# Substitutions in a nanobody against an archaeal DUF1947 protein

The target is a DUF1947 domain-containing protein from Archaea.

Target sequence: MICLSNGVVRVLKLKRRHFLKRSEVKKLSEEAHQFLGVVIPSEDIEVAFTQDDDEVYFHHGQPLLIRRGGKLFPSLKSLLAGSLTLPKVVVDMGAVPHVTNGADVMLPGIRAVDGAVKAGSLVVVVDEKHGKPLAVGESLLDTEAIKSGGKGKAIKNLHWIGDDYWLLGKAE

Starting nanobody, numbered sequentially along the chain: QLQLVESGGGLVQAGGSLRLSCTASGSTLLMGWFRQGPGKEREFVAVINYFGNRAYYVDSVKGRFTISRDNAKNTLYLQMNSLKSEDTAVYYCAAIDLDYPGLEYWGKGTRVTVSS

This is the structural model for those sequences.
């Protein structure tokens, strides 16, 4: 059976791409450290803007950080490369196609969670077989609530393999 | 190791049509087409999600090319209509392995030549 997509989505268009000044890199670095607990490169950071004035930060041609609606988070490309890290939420393999299609993560799909997650924290959703980053999400629950199990939404999916932001940083 | 094999390339006159196929040796998540023209860098052409209900195209092919997939056959398609000389390239299939997400695999490519 051949399935044709009826929902065509435009690839993100980027405008006003330029290298950050040293002071801007320092400011971004402080924000990334304070809110994400990550260390970013001290130079050679570019910023580009989407049609909605969201921001994508690049380092050596690869997406590093994304700012959407004022919220800063790592790109999946940076998490896959290991250059940035986030607390992990492990999902079963049955969840993988849904998460990589943009679905939120529901409690029954979670197999494990890192110990220091709070509601509102950013997490990386990983598969249980190989621990590979699938998505960046915002946890709606703390670690204890997730471990208690039950029904309902646990992680809001913000950025996933194959989304608009993933497609910006095609690796070679 | 996931293997991808493209077929369907060839010589076609401007305004003509071709259909490319790519068969994967296993289950895939994201699948897509890329191309490399003479003296140019490899560029994105189209990509389709696992469920086949979302597709993304580079602007230069939008309305002319259609990406589709058949998961029962592990096969990706690219229907190319209204071909232009600038579509001349080697077309590559790419996919993400469902069983090892995060790794991208590539085919060896199929050559498309559009004559004016």
């Amino acid at each position: 059976m051949i399935c044709l997509s009826n929902g065509v989505v435009r690839v993100l268009k980027l405008k006003r791409r330029h290298f950050l000044k040293r002071s801007e890199v320092k400011k971004l670095s402080e924000e990334a450290h304070q809110f994400l607990g990550v260390v970013i490169p001290s130079e050679d950071i570019e910023v580009a803007f989407t049609q909605d004035d969201d921001e994508v930060y690049f380092h050596h041609g690869q997406p590093l950080l994304i700012r959407r609606g004022g919220k800063l988070f790592p790109s999946l490309k940076s998490l896959l490369a290991g250059s940035l890290t986030l607390p992990k939420v492990v999902v079963d393999m049955g969840a993988v196609p849904h998460v990589t299609n943009g679905a939120d993560v529901m409690l029954p799909g979670i197999r494990a969670v890192d110990g220091a997650v709070k509601a509102g924290s950013l997490v990386v959703v990983v598969d249980e077989k190989h621990g590979k980053p699938l998505a960046v999400g915002e946890s709606l629950l703390d670690t204890e609530a997730i471990k208690s199990g039950g029904k309902g939404k646990a992680i809001k999916n913000l950025h996933w393999i194959g989304d608009d932001y993933w497609l910006l940083g095609k690796a070679e | 190791q996931l293997q991808l094999v493209e077929s369907g390339g060839g010589l076609v006159q401007a305004g003509g049509s071709l259909r490319l196929s790519c068969t994967a040796s296993g289950s895939t998540l994201l699948m897509g087409w890329f191309r490399q023209g003479p003296g140019k860098e490899r560029e994105f052409v189209a990509v389709i999600n696992y469920f086949g209900n979302r597709a993304y195209y580079v602007d230069s092919v939008k309305g002319r090319f259609t990406i589709s997939r058949d998961n029962a056959k592990n096969t990706l398609y690219l229907q190319m209509n209204s071909l232009k000389s600038e579509d001349t390239a080697v077309y590559y299939c790419a996919a993400i392995d469902l069983d090892y997400p995060g790794l991208e695999y590539w085919g060896k490519g199929t050559r498309v030549t559009v004559s004016s």

Every structure and binding effect described here comes from computation, with nothing measured.

## Mutant 1

What does Ile96Glu + Tyr100Gln, in the binder's CDR3 loop, do to the starting design?

Prediction: Affinity falls sharply, so the starting design remains the incumbent, the best so far. Binder Ile96 grazes target Ile161 and Trp166, while binder Tyr100 rests against target His130 and Lys132. The mutant cannot be placed reliably. A charge beside hydrophobic residues may be costly, but neither substitution is tested alone.

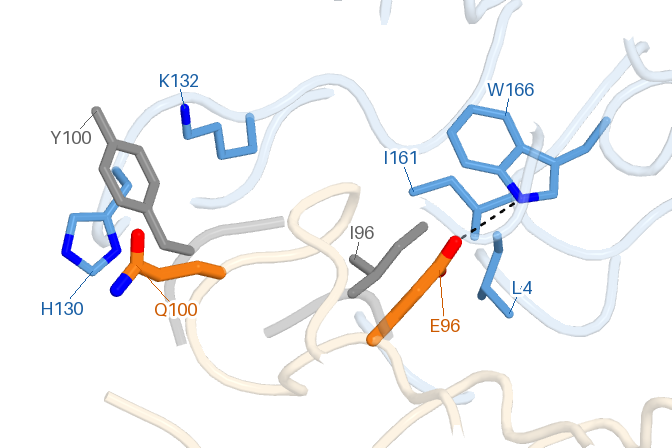
Ile96Glu + Tyr100Gln near target His130, Lys132, Ile161 and Trp166, with old side chains gray, new ones orange and target residues blue. These views use one predicted model apiece and draw its polar contacts as dashes; the discussion ignores those that don't recur across predictions.

## Mutant 2

What happens with Tyr100Asn?

Prediction: Affinity rises, making this the incumbent. The smaller amide keeps contact with target His130 and gives up target Lys132, while binder Leu30 gains packing against target Trp166. An aromatic ring appears unnecessary at this polar loop.

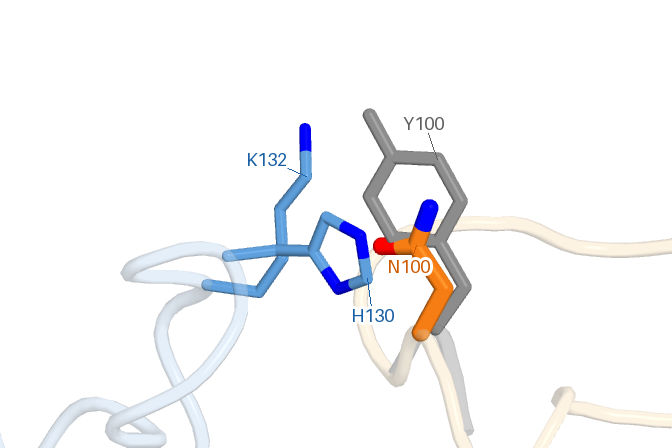
Tyr100Asn beside target His130 and Lys132.

## Mutant 3

How does Leu29Glu + Tyr50Trp, spanning CDR1 and CDR2, fare?

Prediction: Affinity falls steeply, and the pair is dropped. In the incumbent, Leu29 covers target Val96 and Pro97, and binder Tyr50 shares that proline. No dependable pose emerges for the mutant. This nonpolar helical patch may reject the charge, the larger ring or both.

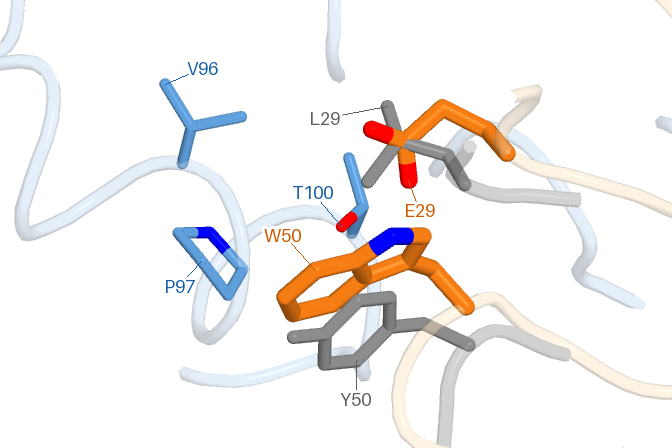
Leu29Glu + Tyr50Trp near target Val96, Pro97 and Thr100.

## Mutant 4

What follows from Met31Trp + Leu103Glu?

Prediction: Affinity rises, and both substitutions join Asn100 in the incumbent. Binder position 103, previously without a stable partner, forms a salt bridge to target Lys132, which also gains a hydrogen bond from binder Asn100. The Leu30 contact with target Trp166 disappears, as does a backbone bond from binder Ala55 to target Gly7. Charge pairing plausibly explains the gain, although Trp31, which makes no lasting target contact, could help indirectly.

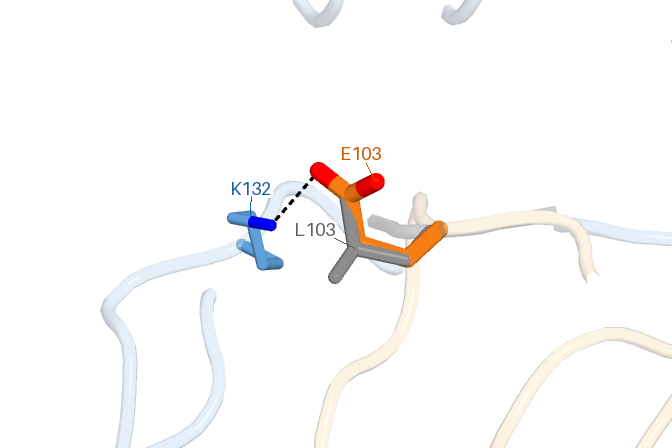
Leu103Glu beside target Lys132.

## Mutant 5

What is the effect of Pro101Leu in CDR3?

Prediction: Affinity is essentially unchanged, so proline stays. Binder Pro101 lies against target Asp127, Lys132 and Leu134; leucine keeps Leu134 and reaches target Val96 and Ile161. Binder Leu29 and Leu98 add contacts, but the hydrogen bond and salt bridge to target Lys132 vanish. Hydrophobic gains may offset polar losses.

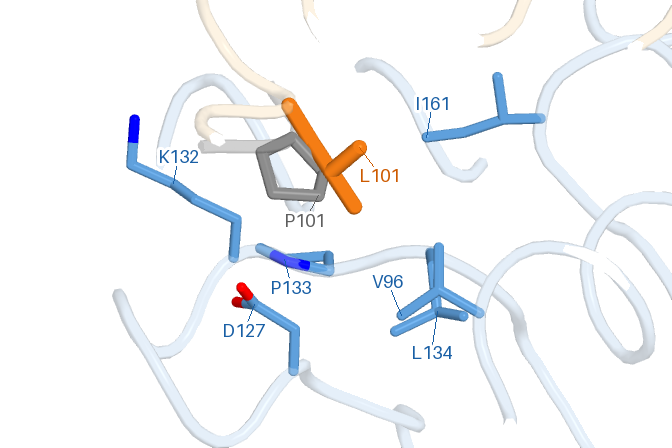
Pro101Leu among target Val96, Asp127, Lys132, Leu134 and Ile161.

## Mutant 6

Where does Leu30Ala + Pro101Gly lead?

Prediction: Affinity falls far below the incumbent's, which stands. The substitutions trim the binder side chains that meet target Gly162 and the patch around target Leu134, and the complex has no convincing arrangement. Lost packing and a more flexible CDR3 are both possible causes.

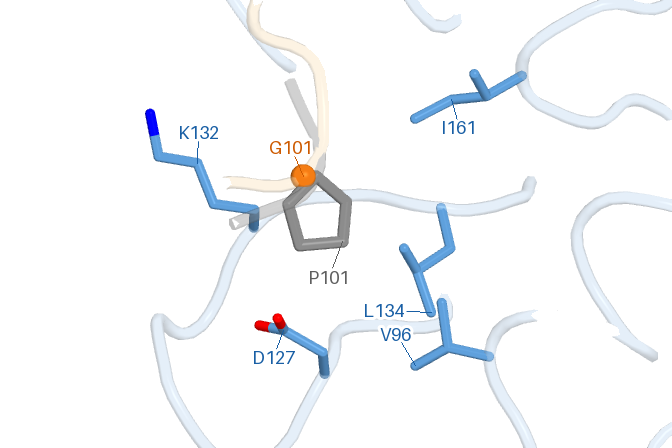
Pro101Gly near target Asp127, Lys132 and Leu134.

## Mutant 7

What about Tyr50Val + Asn100Tyr?

Prediction: Affinity holds about level, and neither is kept. Binder Val50 retains target Pro97 and adds target Asn101, while binder Leu29 reaches target Thr100. The restored Tyr100 touches target His130 without asparagine's hydrogen bond to Lys132. Since asparagine was preferred earlier, the substitutions may offset each other.

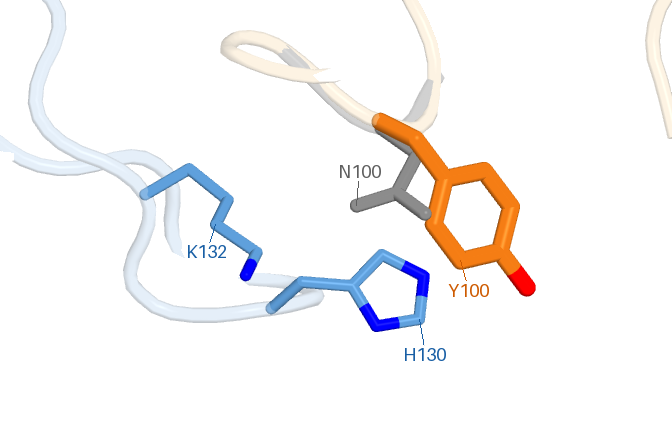
Asn100Tyr beside target His130 and Lys132.

## Mutant 8

How does the binder respond to Leu30Ala + Ala55Met?

Prediction: A large fall in affinity rules the pair out. Binder Leu30 normally sits on target Gly162, while binder Ala55 only brushes target Val9; the mutant's placement is uncertain. Both mutants carrying Leu30Ala fare badly, suggesting that leucine's bulk matters, though each includes another substitution.

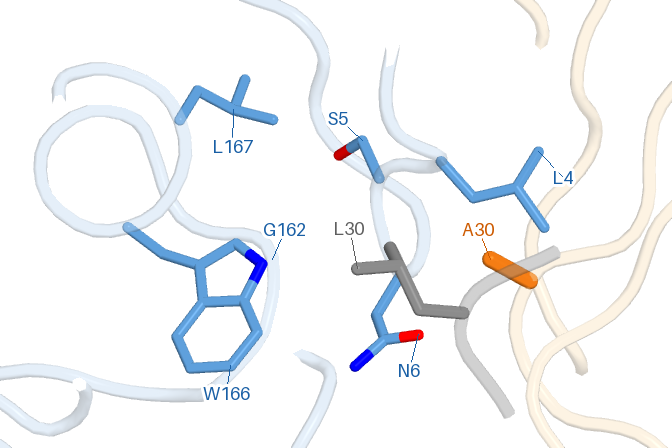
Leu30Ala near target Gly162, Trp166 and Leu167.

## Mutant 9

What does Asp99Tyr change?

Prediction: Affinity falls, and aspartate is retained. Either binder residue makes a backbone hydrogen bond with target His130. Binder Leu29, Phe34 and Leu98 gain packing, but Asn100 loses its bond to target Lys132. Tyrosine may disturb the loop's alignment, though the contacts alone do not settle this.

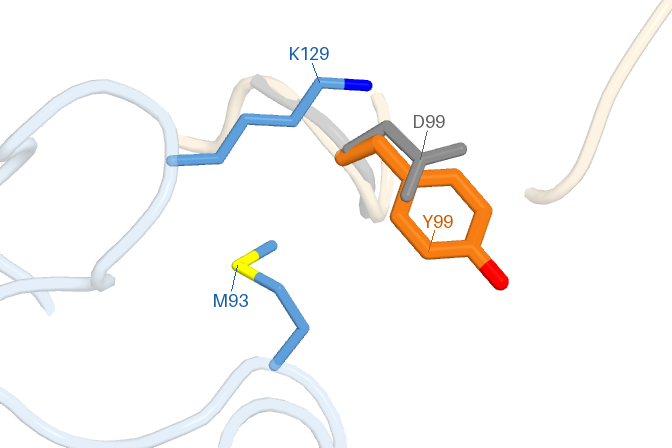
Asp99Tyr near target Met93 and Lys129.

## Mutant 10

How does Tyr50Ile + Tyr56Phe compare with the incumbent?

Prediction: The incumbent stays, as affinity falls. Binder Ile50 still meets target Pro97. At binder position 56, removing the hydroxyl eliminates a hydrogen bond to target Asp164, and the ring leaves target Arg10 and Val11 while keeping Val9 and Leu167. These losses could explain the result, but Ile50 may contribute.

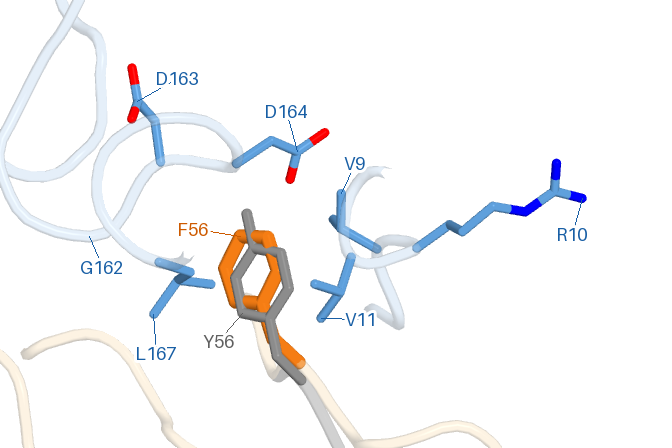
Tyr56Phe among target Val9, Arg10, Val11, Asp164 and Leu167.

## Mutant 11

What comes of Asn100His + Pro101Glu?

Prediction: Affinity falls heavily, and both are discarded. Binder His100 hydrogen-bonds to target His130 instead of Lys132. Binder Glu101 touches more of the target than proline does, but brings its negative charge close to target Asp127, amid Val96, Leu134 and Ile161. Repulsion and charge burial probably outweigh the added contact.

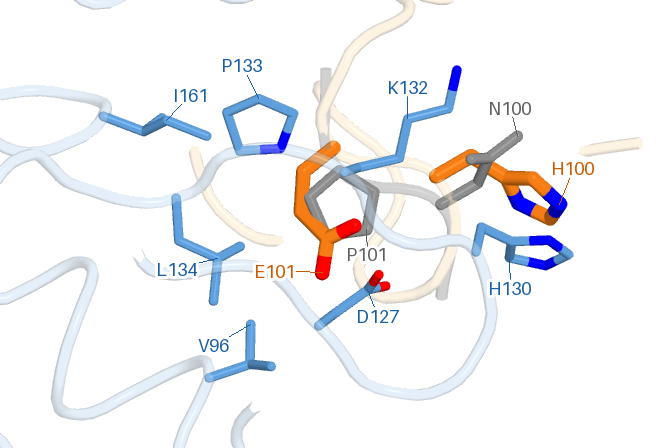
Asn100His + Pro101Glu near target Asp127, His130, Lys132 and Leu134.

## Mutant 12

And Asn49Val + Asp99Gln?

Prediction: Affinity falls sharply, leaving the incumbent in place. Binder Asn49 hydrogen-bonds to target Asn101, which valine's side chain cannot do. The backbone bond between binder Asp99 and target His130 should depend less on side-chain identity. That points tentatively to Val49, but there is no trustworthy pose to inspect.

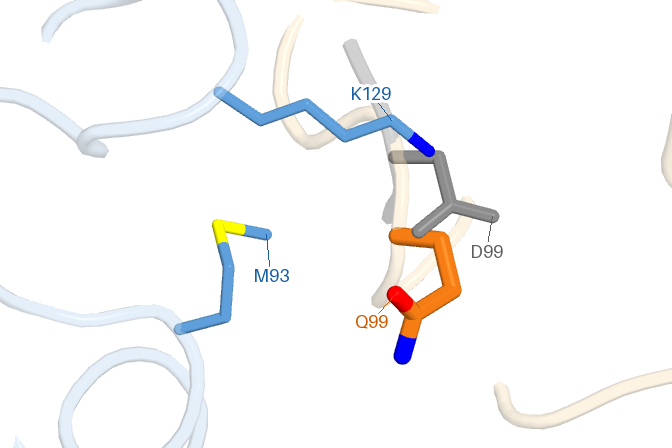
Asp99Gln near target Met93 and Lys129.

## Mutant 13

What does Gly102Lys do in CDR3?

Prediction: Affinity falls a long way, so glycine remains. Binder Gly102 lightly touches target Leu80, whereas lysine lies against target Lys132. The binder shifts, and its Asn100 and Glu103 lose their polar links to that residue. Added bulk and neighboring positive charges may both be responsible.

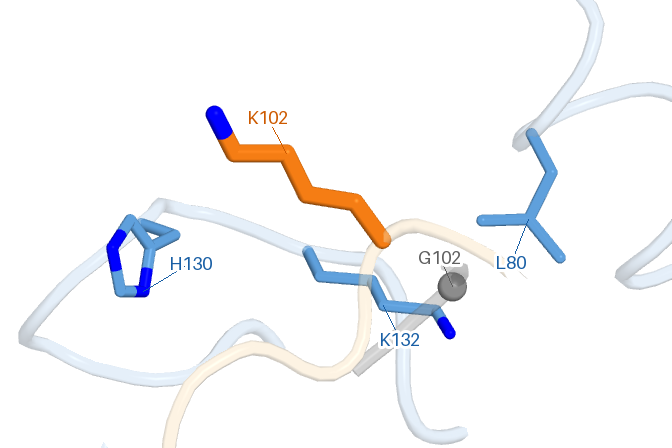
Gly102Lys near target Leu80, His130 and Lys132.

## Mutant 14

How does CDR2 take Tyr50Ile + Phe51Met?

Prediction: The fall in affinity is large, and neither carries forward. Binder Phe51 spans target Pro97, His98 and Asn101; methionine keeps only the last. Binder Ile50 retains target Pro97, while binder Asn100 loses its bond to target Lys132. A flat ring probably fits this helix better, though Met51 is not tested separately.

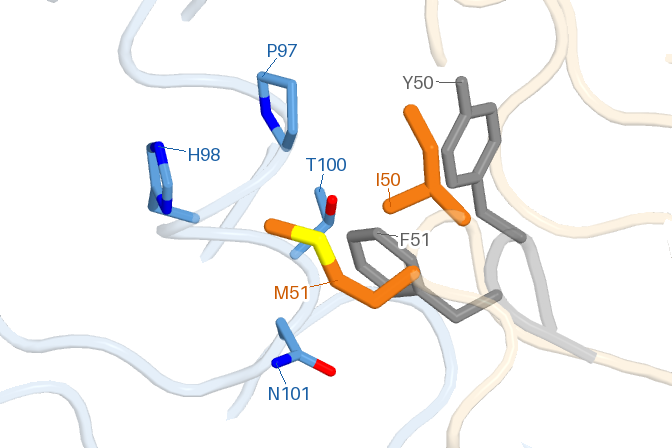
Tyr50Ile + Phe51Met beside target Pro97, His98, Thr100 and Asn101.

## Mutant 15

What results from Ile96Leu + Asp99Asn?

Prediction: Affinity scarcely moves, and the incumbent is kept. Binder Ile96 now packs against target Trp166, which leucine only skims. Binder Asn99 preserves the backbone bond with target His130, suggesting that a negative charge is dispensable here.

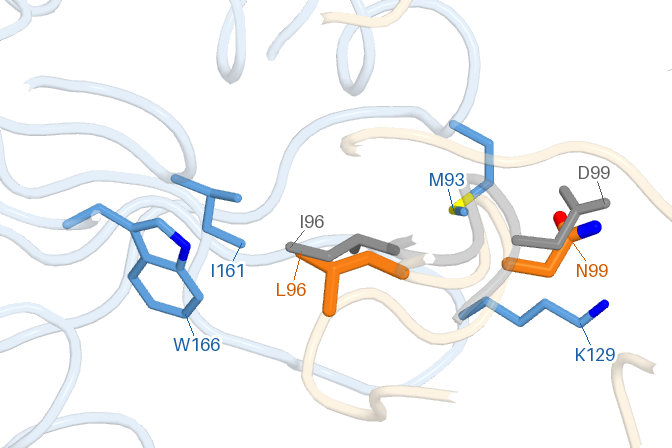
Ile96Leu + Asp99Asn near target Met93, Lys129, Ile161 and Trp166.

## Mutant 16

What happens with Tyr50Asn alone?

Prediction: Affinity falls, so tyrosine stays. Asparagine hardly reaches target Pro97, and binder Pro101 loses contact with target Lys132, although binder Phe34 gains target Lys170. The target's proline seems to prefer more nonpolar surface than a small amide offers.

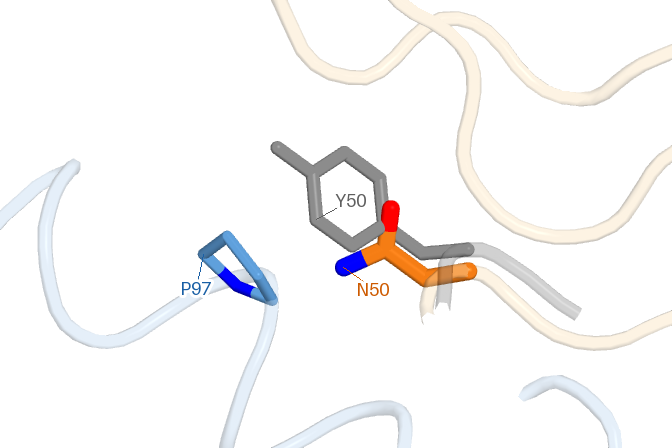
Tyr50Asn beside target Pro97.

## Mutant 17

How does Ala55Thr + Tyr56Trp, at the end of CDR2, fare?

Prediction: Affinity rises, and this becomes the incumbent. Binder Thr55 has no persistent target contact. Binder Trp56 keeps target Val11 and Leu167 but gives up Val9, Arg10 and the hydrogen bond to Asp164. The nanobody repositions, bringing its Leu30 onto target Trp166 and its Phe34 onto target Ile2 and Cys3. The gain may come from this new seating, and cannot be assigned to either substitution alone.

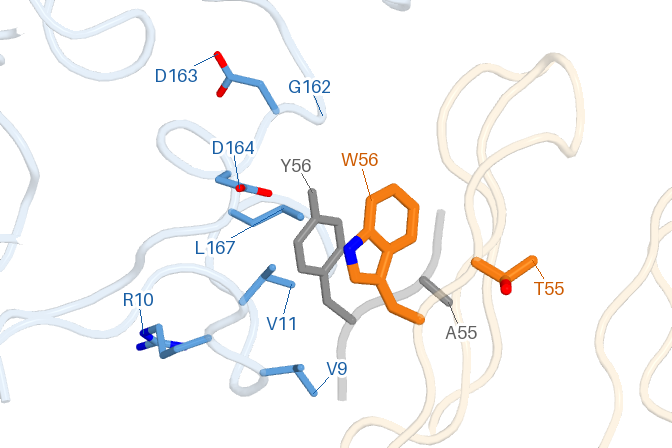
Ala55Thr + Tyr56Trp near target Val9, Arg10, Val11, Asp164 and Leu167.

## What does this target want from a binder?

The best design carries Met31Trp + Ala55Thr + Tyr56Trp + Tyr100Asn + Leu103Glu. Its predicted affinity is far above the starting design's, and its interface is modelled with confidence.

Final sequence: QLQLVESGGGLVQAGGSLRLSCTASGSTLLWGWFRQGPGKEREFVAVINYFGNRTWYVDSVKGRFTISRDNAKNTLYLQMNSLKSEDTAVYYCAAIDLDNPGEEYWGKGTRVTVSS

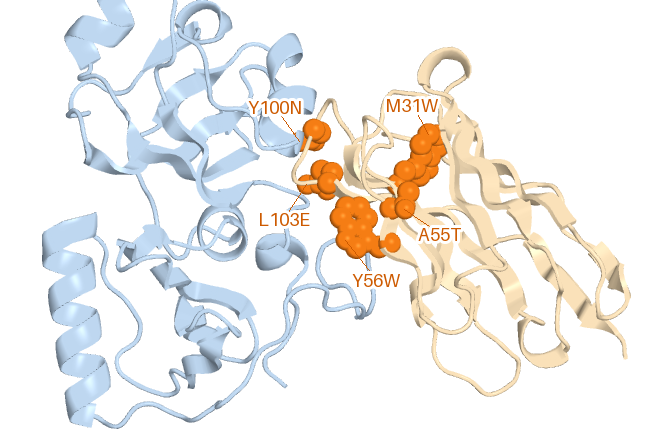
The final complex, with the target pale blue, the binder pale orange and side chains that differ from the start as orange spheres.

In CDR3, the predictions favor polar partners for target Lys132: an amide at binder position 100 and an acid at 103. They favor an uncharged, nonpolar residue at 101, either proline or leucine, against target Leu134, and glycine over lysine at 102.

Along the target helix from Val96 to Asn101, they favor the binder's hydrophobic Leu29, hydrogen-bonding Asn49, nonpolar surface at 50 and aromatic Phe51. Binder Leu30, Trp56 and Ile96 supply hydrophobic bulk around target Trp166 and Leu167, and binder Arg54 pairs with target Asp164. In the final pose, binder Phe34, Phe44, Val47, Glu104 and Trp106 also help hold the target's N-terminal stretch, though these positions are untested.

The predictions disfavor tyrosine at binder position 99, asparagine at 50 and lysine beside target Lys132. Less certainly, because the evidence comes from paired substitutions, they discourage acids at binder positions 29, 96 and 101, shortening Leu30, and removing the Asn49 amide or the Phe51 ring.